The target is NTF2- export protein 2, from Mortierellaceae.

Target sequence: MLKGNEDMIQWHYHTKEHEDPLSTKERADDPAKDDAKISEVYDAKTGYGLLNSDSLRAHVDISSKGADQFVELYYKLFDTQRGVLNRLYRDSSAILWNGNAYSGITPFSEFYNKLSSSEHIINSYDCHPLPTQSLDPNTPGSIIVNVSGTVKYSNETNPRLFSQSFVLSPDPTNGSFYVWSDCFRFV

Starting minibinder: EKKWDDMTEEEQADALMIHLRRLQVLQMQLDRLTRGLDDPNLSPAERARRKAAIQREKARITKLHFR

Co-folded model of the target and the binder:
């Protein structure tokens, strides 16, 4: 569903990406010269904007907001509503679970529905946006989410340490993200 | 719009994944504004205006929450 909220109206108007990006008349009067901080990383051709400190910091802050919510929901679903978990994946998802490959959500869900009930405790996670070389200026880049913690299965006495990496990517057919890649391993 | 706590788990899953995409679109738009500051031909007035817009959008994003 298209977001009808007005939260982004000011954003679009100020980008001016539809008007005249390079032919814009400059103002004659500017009282302040900016400190154009130059990033040690300069790759403006990635289309990602990670090359200056303000842009990089903004990406990390926004990605952290999403990562917090994703990690919380993912393991809550796995532990308490595992039948819902499949909605986060697609037939195109690539899954590795302790070295076992599953192509898409159908075979993966058949597998994980046979696991005993579980309790995940998250020790730490990190999130990093991935650069995009999108030809579509409105398609955002992916997010990598790396998680570590423990999982205890009800048929076992001791919890196991695990590491899990997700790549969350835009769904080309709708307005959502999905788990494009999932790599889980006991460590 | 339905509150997060009133959603079923199915609704929460779908809504979160839409929200993540919206956040990434905001990141991309913010990056575009910020990348525009790298243009050496940008007038001081336009640079100041873009910096103000960037700060305003960062403030809006920090107030954005899903719950």

All structures and binding changes here are computed predictions, not measurements.

The first step puts tyrosine in place of Glu10, tyrosine in place of Leu26 and aspartate in place of Glu57. Only Glu10 has steady partners, the target's Val84 and Arg87. Is this variant a poorer binder than the starting design, our incumbent? Yes, it is predicted to be much poorer. Tyr10 meets the same partners, but the binder shifts. Losing a negative charge beside the target's Arg87 may matter, though any of the three replacements could be responsible.

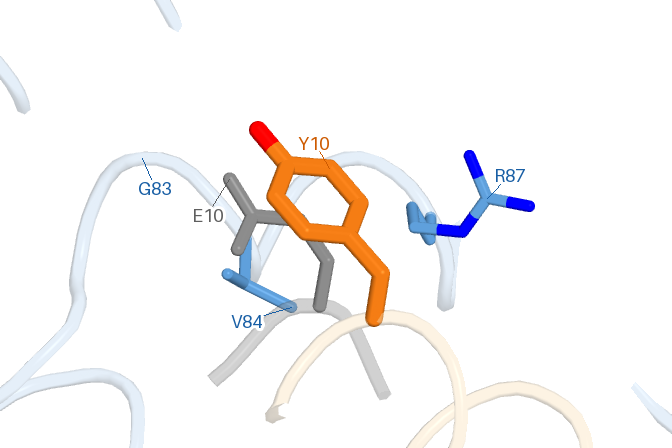
Tyrosine (orange) in place of Glu10 (gray), with the target's Gly83, Val84 and Arg87 (blue). In every panel, a dashed line is a polar contact in that particular model; the text follows the consensus of the predictions, so the two can differ.

Next come methionine in place of Leu20, which rests on the target's Gly66, Phe70 and Phe177, and leucine in place of Asp31, which hydrogen-bonds to its Ser55 and His59. Is this likely to hurt the interaction? Yes, the prediction is that it does. Met20 keeps the same neighbours, while Leu31 lies against the target's Leu51, His59 and Leu135. Leucine's side chain cannot make hydrogen bonds, and the binder's Gln27 also loses one to the target's His59, so lost polar pairing may explain the decline.

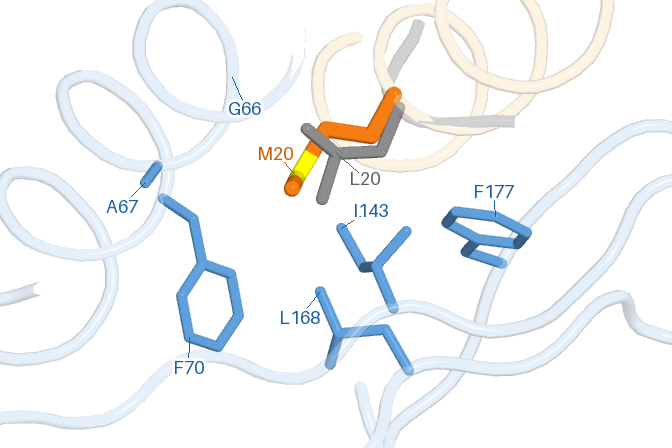
Methionine in place of Leu20, with the target's Gly66, Phe70, Ile143 and Phe177.

The binder's Met17 nestles among the target's Phe70, Leu88, Phe177 and Tyr178, and shares a backbone hydrogen bond with that Phe177. Would asparagine in place of Met17, with glutamine in place of Asp39, a loop residue without steady contacts, make binding worse or better? Far worse, by prediction. No reliable placement of the binder emerges. A short polar side chain probably cannot fill this oily pocket.

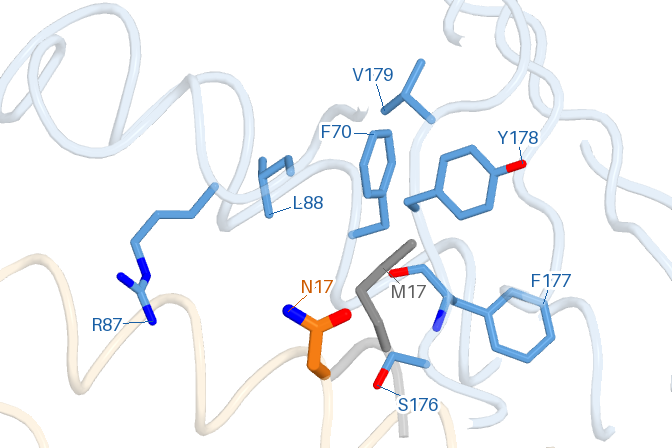
Asparagine in place of Met17, with the target's Phe70, Leu88, Phe177 and Tyr178.

Now take histidine in place of Glu9, which lies against the target's Leu77, Gln81 and Val84, and asparagine in place of Glu57, which has no steady partner. Upgrade or downgrade? A predicted upgrade, and the pair becomes part of the incumbent. His9 keeps the same neighbours as the binder shifts. A mostly uncharged ring may suit this partly hydrophobic patch better than a carboxylate, but the two replacements share the credit.

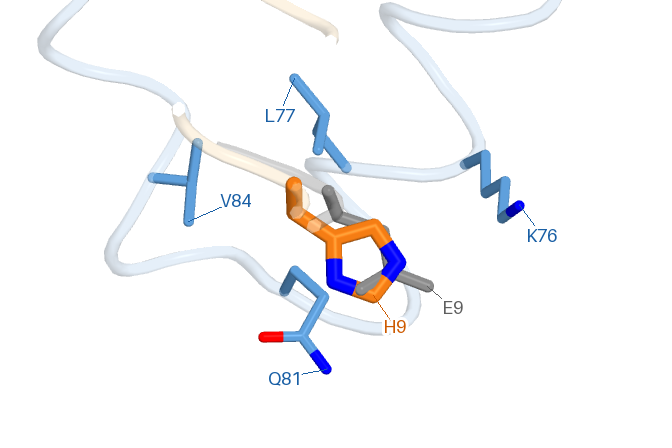
Histidine in place of Glu9, with the target's Lys76, Leu77, Gln81 and Val84.

Is it favourable to put phenylalanine in place of Ala15, which touches the target's Tyr13, and threonine in place of Phe66, which touches its Gln69? The predicted effect is neutral, so the incumbent stays. Neither new side chain finds a steady partner, suggesting that the old contacts are dispensable here or offset by gains elsewhere.

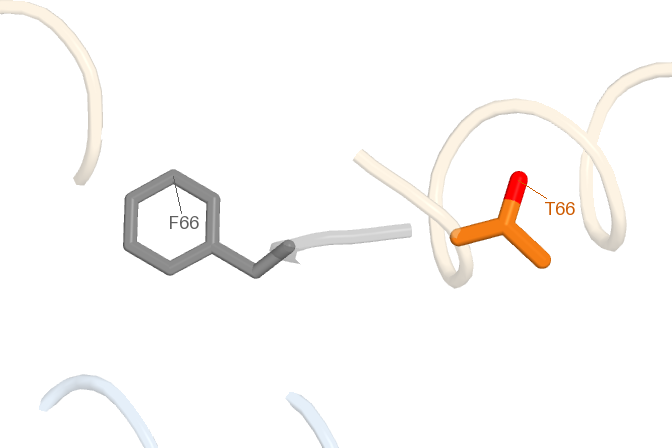
Threonine in place of Phe66, with no target residue near enough to draw.

This step has phenylalanine in place of Gln24 and leucine in place of His65. Gln24 hydrogen-bonds to the target's Ser63 and contacts its Pro140, Ile143 and Phe177, while His65 only grazes its Gln10. Is the variant a poorer binder than the incumbent? No, it is modelled as a better one, and both replacements are kept. Phe24 sits against the target's Ser63, Gly66, Ile143 and Phe177, and Leu65 reaches its Lys65. Burying a ring among largely nonpolar neighbours plausibly outweighs the lost hydrogen bond.

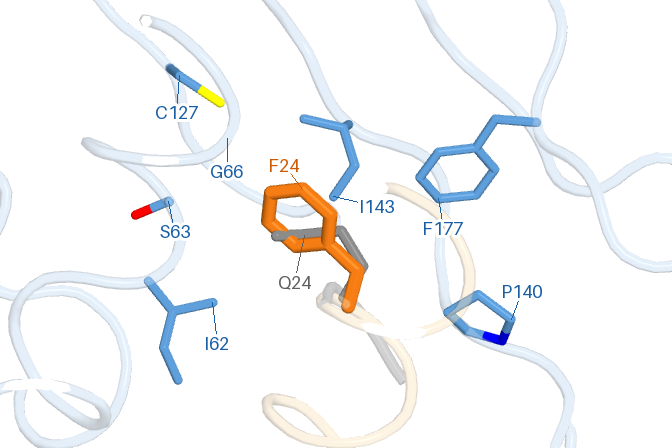
Phenylalanine in place of Gln24, with the target's Ser63, Gly66, Ile143 and Phe177.

The binder's Asp14 forms a salt bridge with the target's Arg87, and its His19 hydrogen-bonds to the target's Gln69. Is phenylalanine in place of each likely to hurt? Yes, it is expected to hurt badly. The binding arrangement becomes uncertain. Phenylalanine can make neither bond, which is a likely cause, though the two losses cannot be separated.

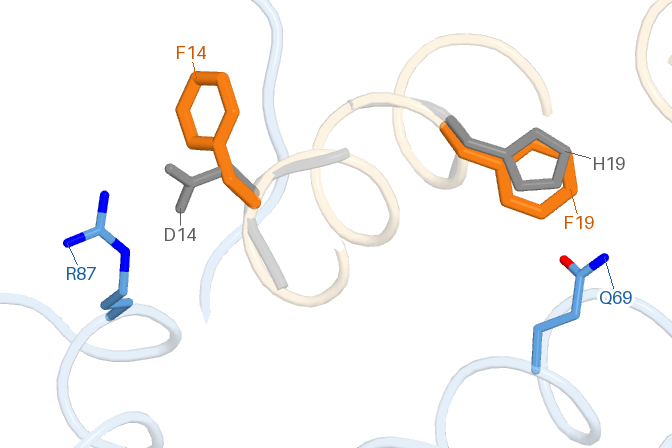
Phenylalanine in place of both His19 and Asp14, with the target's Gln69 and Arg87.

Suppose we put glutamate in place of Ile18, tryptophan in place of Gln27 and leucine in place of Phe66. The old residues touch the target's Ser176, Ile62 and Lys65, respectively. Would binding be worse or better? It is computed to be much worse. Trp27 contacts the target's His59 and Ile62, but Glu18 and Leu66 have no steady partners, and the binder's Met17 loses its backbone bond to the target's Phe177. The bulky tryptophan may push the helix out of position.

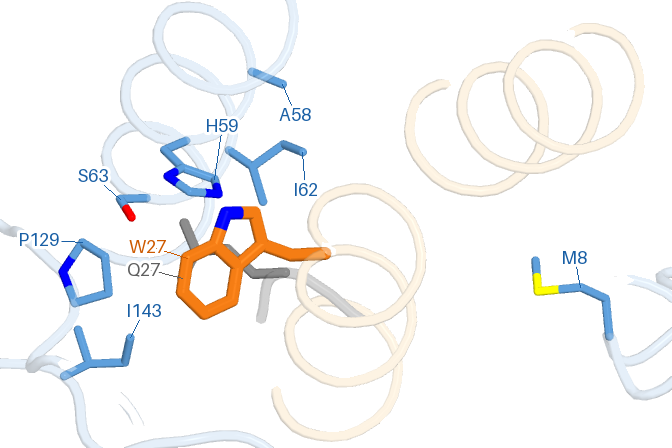
Tryptophan in place of Gln27, with the target's Ala58, His59, Ile62 and Ser63.

The binder's Ala13 brushes the target's Leu73, Leu77, Val84 and Leu88, and its Lys58 grazes the target's Tyr42. Is methionine in place of Ala13, with isoleucine in place of Lys58, an upgrade or a downgrade? A large predicted downgrade. Met13 presses against those same hydrophobic residues, Ile58 has no steady partner, and the binder shifts. The contacts alone do not explain this. Methionine may be too large for the gap, or the lysine may matter.

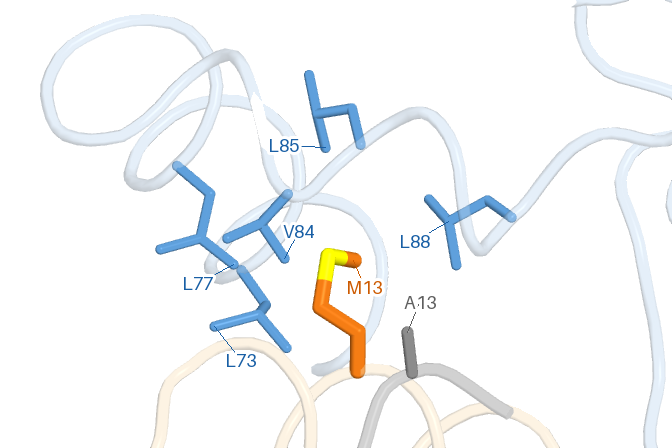
Methionine in place of Ala13, with the target's Leu73, Leu77, Val84 and Leu88.

Is it favourable to put arginine in place of Leu23, which leans on the target's Ile62, and valine in place of the lightly engaged Lys58? No, the prediction is strongly unfavourable. Yet Arg23 hydrogen-bonds to the target's Gln69 and Ile62 backbone, and Val58 meets its Leu51 and Val60. Arginine's charge beside the target's Lys65 could be costly, as could losing the binder's lysine. Added contacts are no guarantee of a predicted gain.

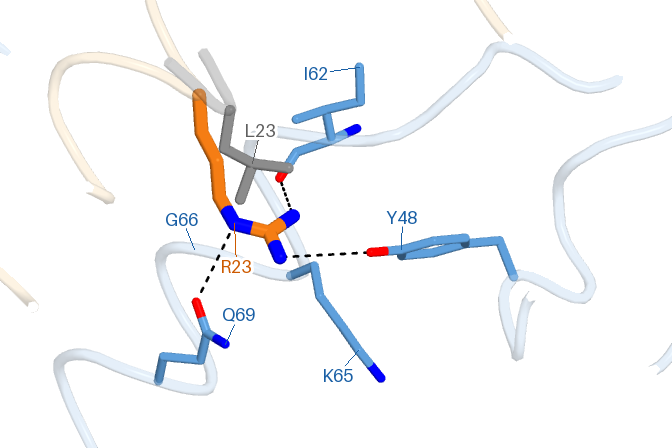
Arginine in place of Leu23, with the target's Ile62, Lys65 and Gln69.

Consider leucine in place of His9, histidine in place of Arg21 and threonine in place of Leu23. His9 now touches the target's Gln81 and Val84, and Leu23 its Ile62. Arg21 lies across the target's Pro140, Pro170 and Gly175 to Phe177, hydrogen-bonding to the backbone of its Asp171, Asn174 and Ser176. Is this a poorer binder than the incumbent? No, it is predicted to be about equivalent, and the incumbent stays. Leu9 meets the target's Lys76, Leu77 and Gln81, and Thr23 still touches its Ile62. His21 covers the same surface without the hydrogen bonds, suggesting that coverage matters more there.

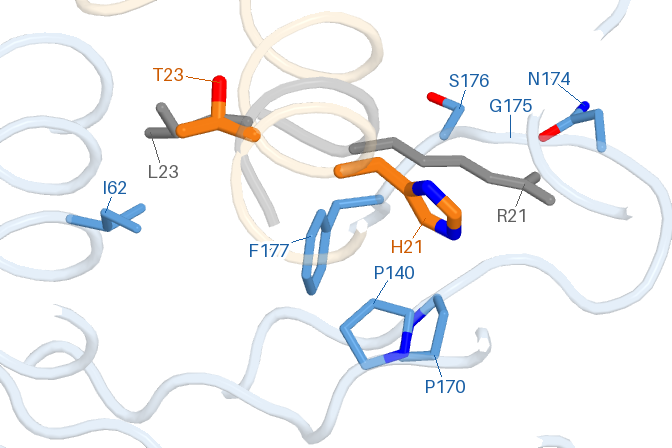
Histidine in place of Arg21 and threonine in place of Leu23, with the target's Ile62, Pro140, Pro170 and Phe177.

Another step combines leucine in place of His19, glycine in place of Leu20 and isoleucine in place of Lys58. His19 bonds to the target's Gln69, Leu20 covers its Gly66, Phe70 and Phe177, and Lys58 skims its Tyr42. Is this likely to hurt? Yes, severely, according to the prediction. No trustworthy complex results. Glycine is a natural suspect, since it both empties a hydrophobic site and loosens a helix, but it does not come alone.

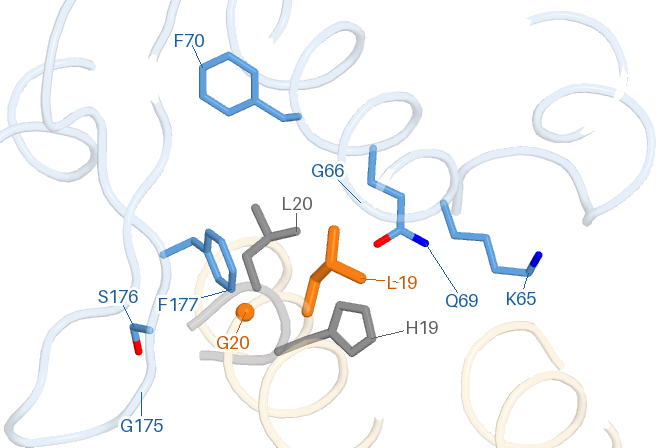
Glycine in place of Leu20 and leucine in place of His19, with the target's Gly66, Gln69, Phe70 and Phe177.

What about leucine in place of His9, beside the target's Gln81 and Val84, with glutamine in place of Phe24, which sits against its Ser63, Gly66, Ile143 and Phe177? Would binding be worse or better? Worse, as modelled. Gln24 regains its hydrogen bond to the target's Ser63, and Leu9 makes the same contacts as in the earlier neutral variant. That points to the lost ring as the likelier cause.

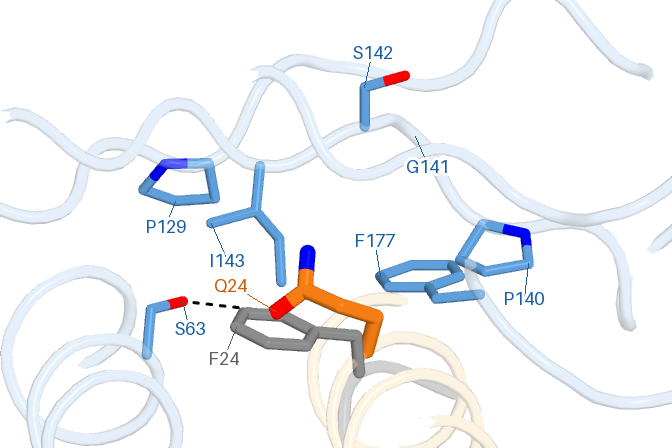
Glutamine in place of Phe24, with the target's Ser63, Pro140, Ile143 and Phe177.

Now try glycine in place of Ala13, at the edge of the target's Leu73, Leu77, Val84 and Leu88, and arginine in place of Leu16, which rests on its Gln69 and Leu73. Upgrade or downgrade? A steep predicted downgrade. The binder cannot be placed with confidence. Glycine may weaken the helix, while arginine probably brings charge onto a surface that prefers hydrocarbon.

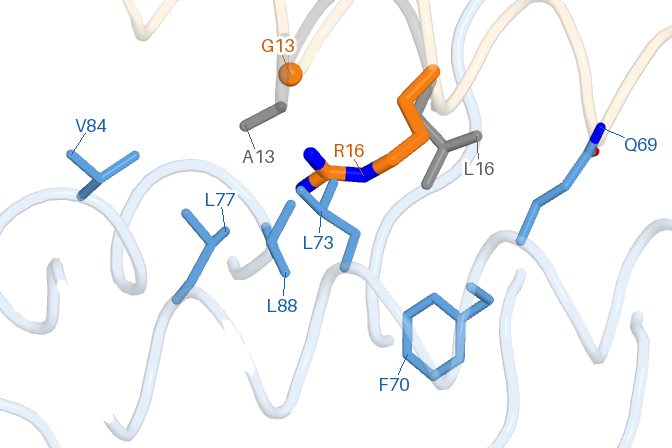
Arginine in place of Leu16 and glycine in place of Ala13, with the target's Gln69, Phe70, Leu73 and Leu77.

Take tyrosine in place of Arg21, alanine in place of Leu23 and isoleucine in place of Thr62. Arg21 spans the target's Pro140, Pro170 and Gly175 to Phe177, with hydrogen bonds to the nearby backbone. Leu23 touches the target's Ile62, and Thr62 has no steady partner. Is the change favourable? Yes, it is predicted to be, and all three enter the incumbent. Tyr21 gives up the hydrogen bonds but keeps the surface and adds the target's Pro172. Ala23 scarcely reaches the target, while the binder's new Ile62 meets the target's Trp11 and Tyr13. Aromatic rings stack well on prolines, so both that and the new hydrophobic patch may contribute.

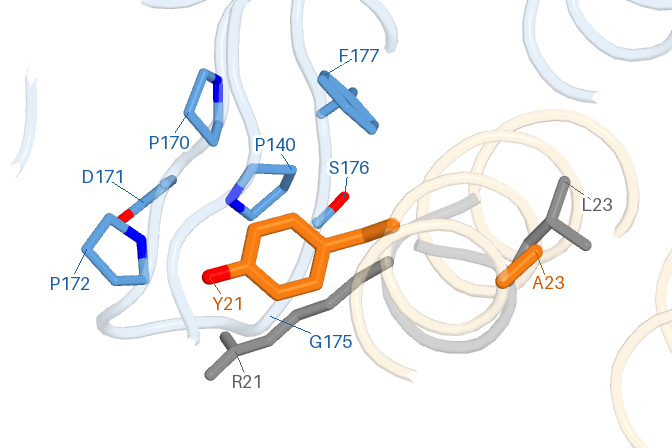
Tyrosine in place of Arg21 and alanine in place of Leu23, with the target's Pro140, Pro170, Pro172 and Phe177.

Then come glutamate in place of Asp39, isoleucine in place of Lys58 and leucine in place of Phe66. Asp39 has no steady partner, but Lys58 now lies on the target's Trp11, and Phe66 on its Tyr13 and Lys65. Is this a poorer binder than the incumbent? Yes, far poorer in the prediction. Glu39 and Ile58 make no steady contact, Leu66 moves to the target's Trp11, and the binder's Gln27 loses a hydrogen bond to the target's Tyr13. Disturbing this aromatic patch may be the cause.

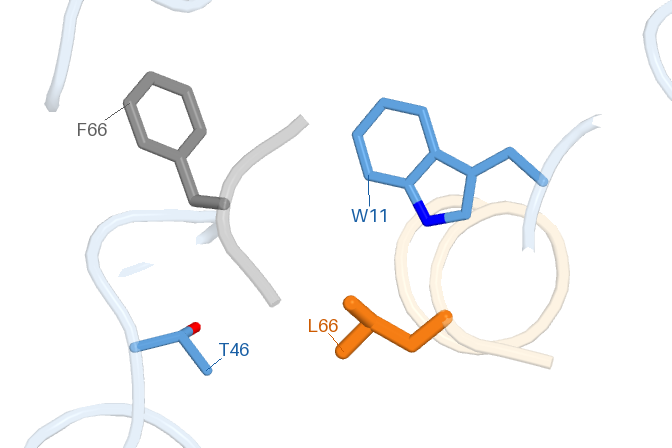
Leucine in place of Phe66, with the target's Trp11 and Thr46.

The best design overall carries His9, Tyr21, Ala23, Phe24, Asn57, Ile62 and Leu65. It is predicted to bind far better than the starting design, with a confidently modelled interface.

Final sequence: EKKWDDMTHEEQADALMIHLYRAFVLQMQLDRLTRGLDDPNLSPAERARRKAAIQRNKARIIKLLFR

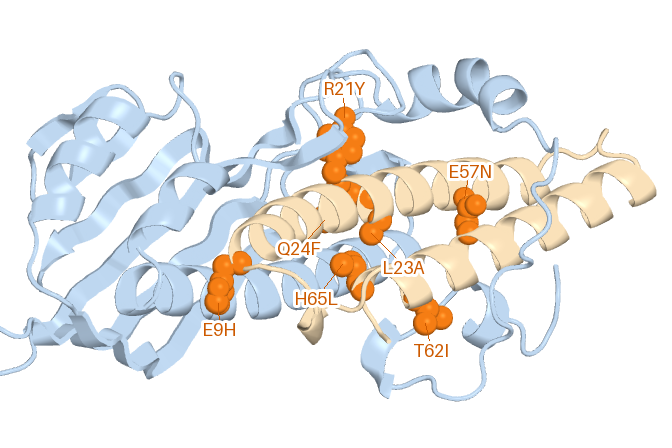
The whole final complex, with the target pale blue, the binder pale orange and the side chains that differ from the start as orange spheres.

The predictions favor a first helix with a hydrophobic core: the binder's Leu16, Met17, Leu20 and Phe24, laid over the target's Phe70, Leu88, Ile143 and Phe177. An aromatic ring at binder position 21 suits the target's cluster of prolines, and small residues fit at binder positions 13 and 23. Around that core, they favor keeping the binder's Glu10 and Asp14 by the target's Arg87, and its Gln27 and Asp31 by the target's His59, with histidine at binder position 9. In the second helix, the binder's Lys58 and Ile62 cover the target's Trp11 and Tyr13.

They disfavor glycine in the first helix, polar or charged side chains in the core, extra bulk at binder positions 13 and 27, and aromatic rings in place of the acids facing the target's Arg87. Every variant lacking the binder's Lys58 is also predicted to fare much worse. Because replacements always come in groups, each of these preferences remains an inference.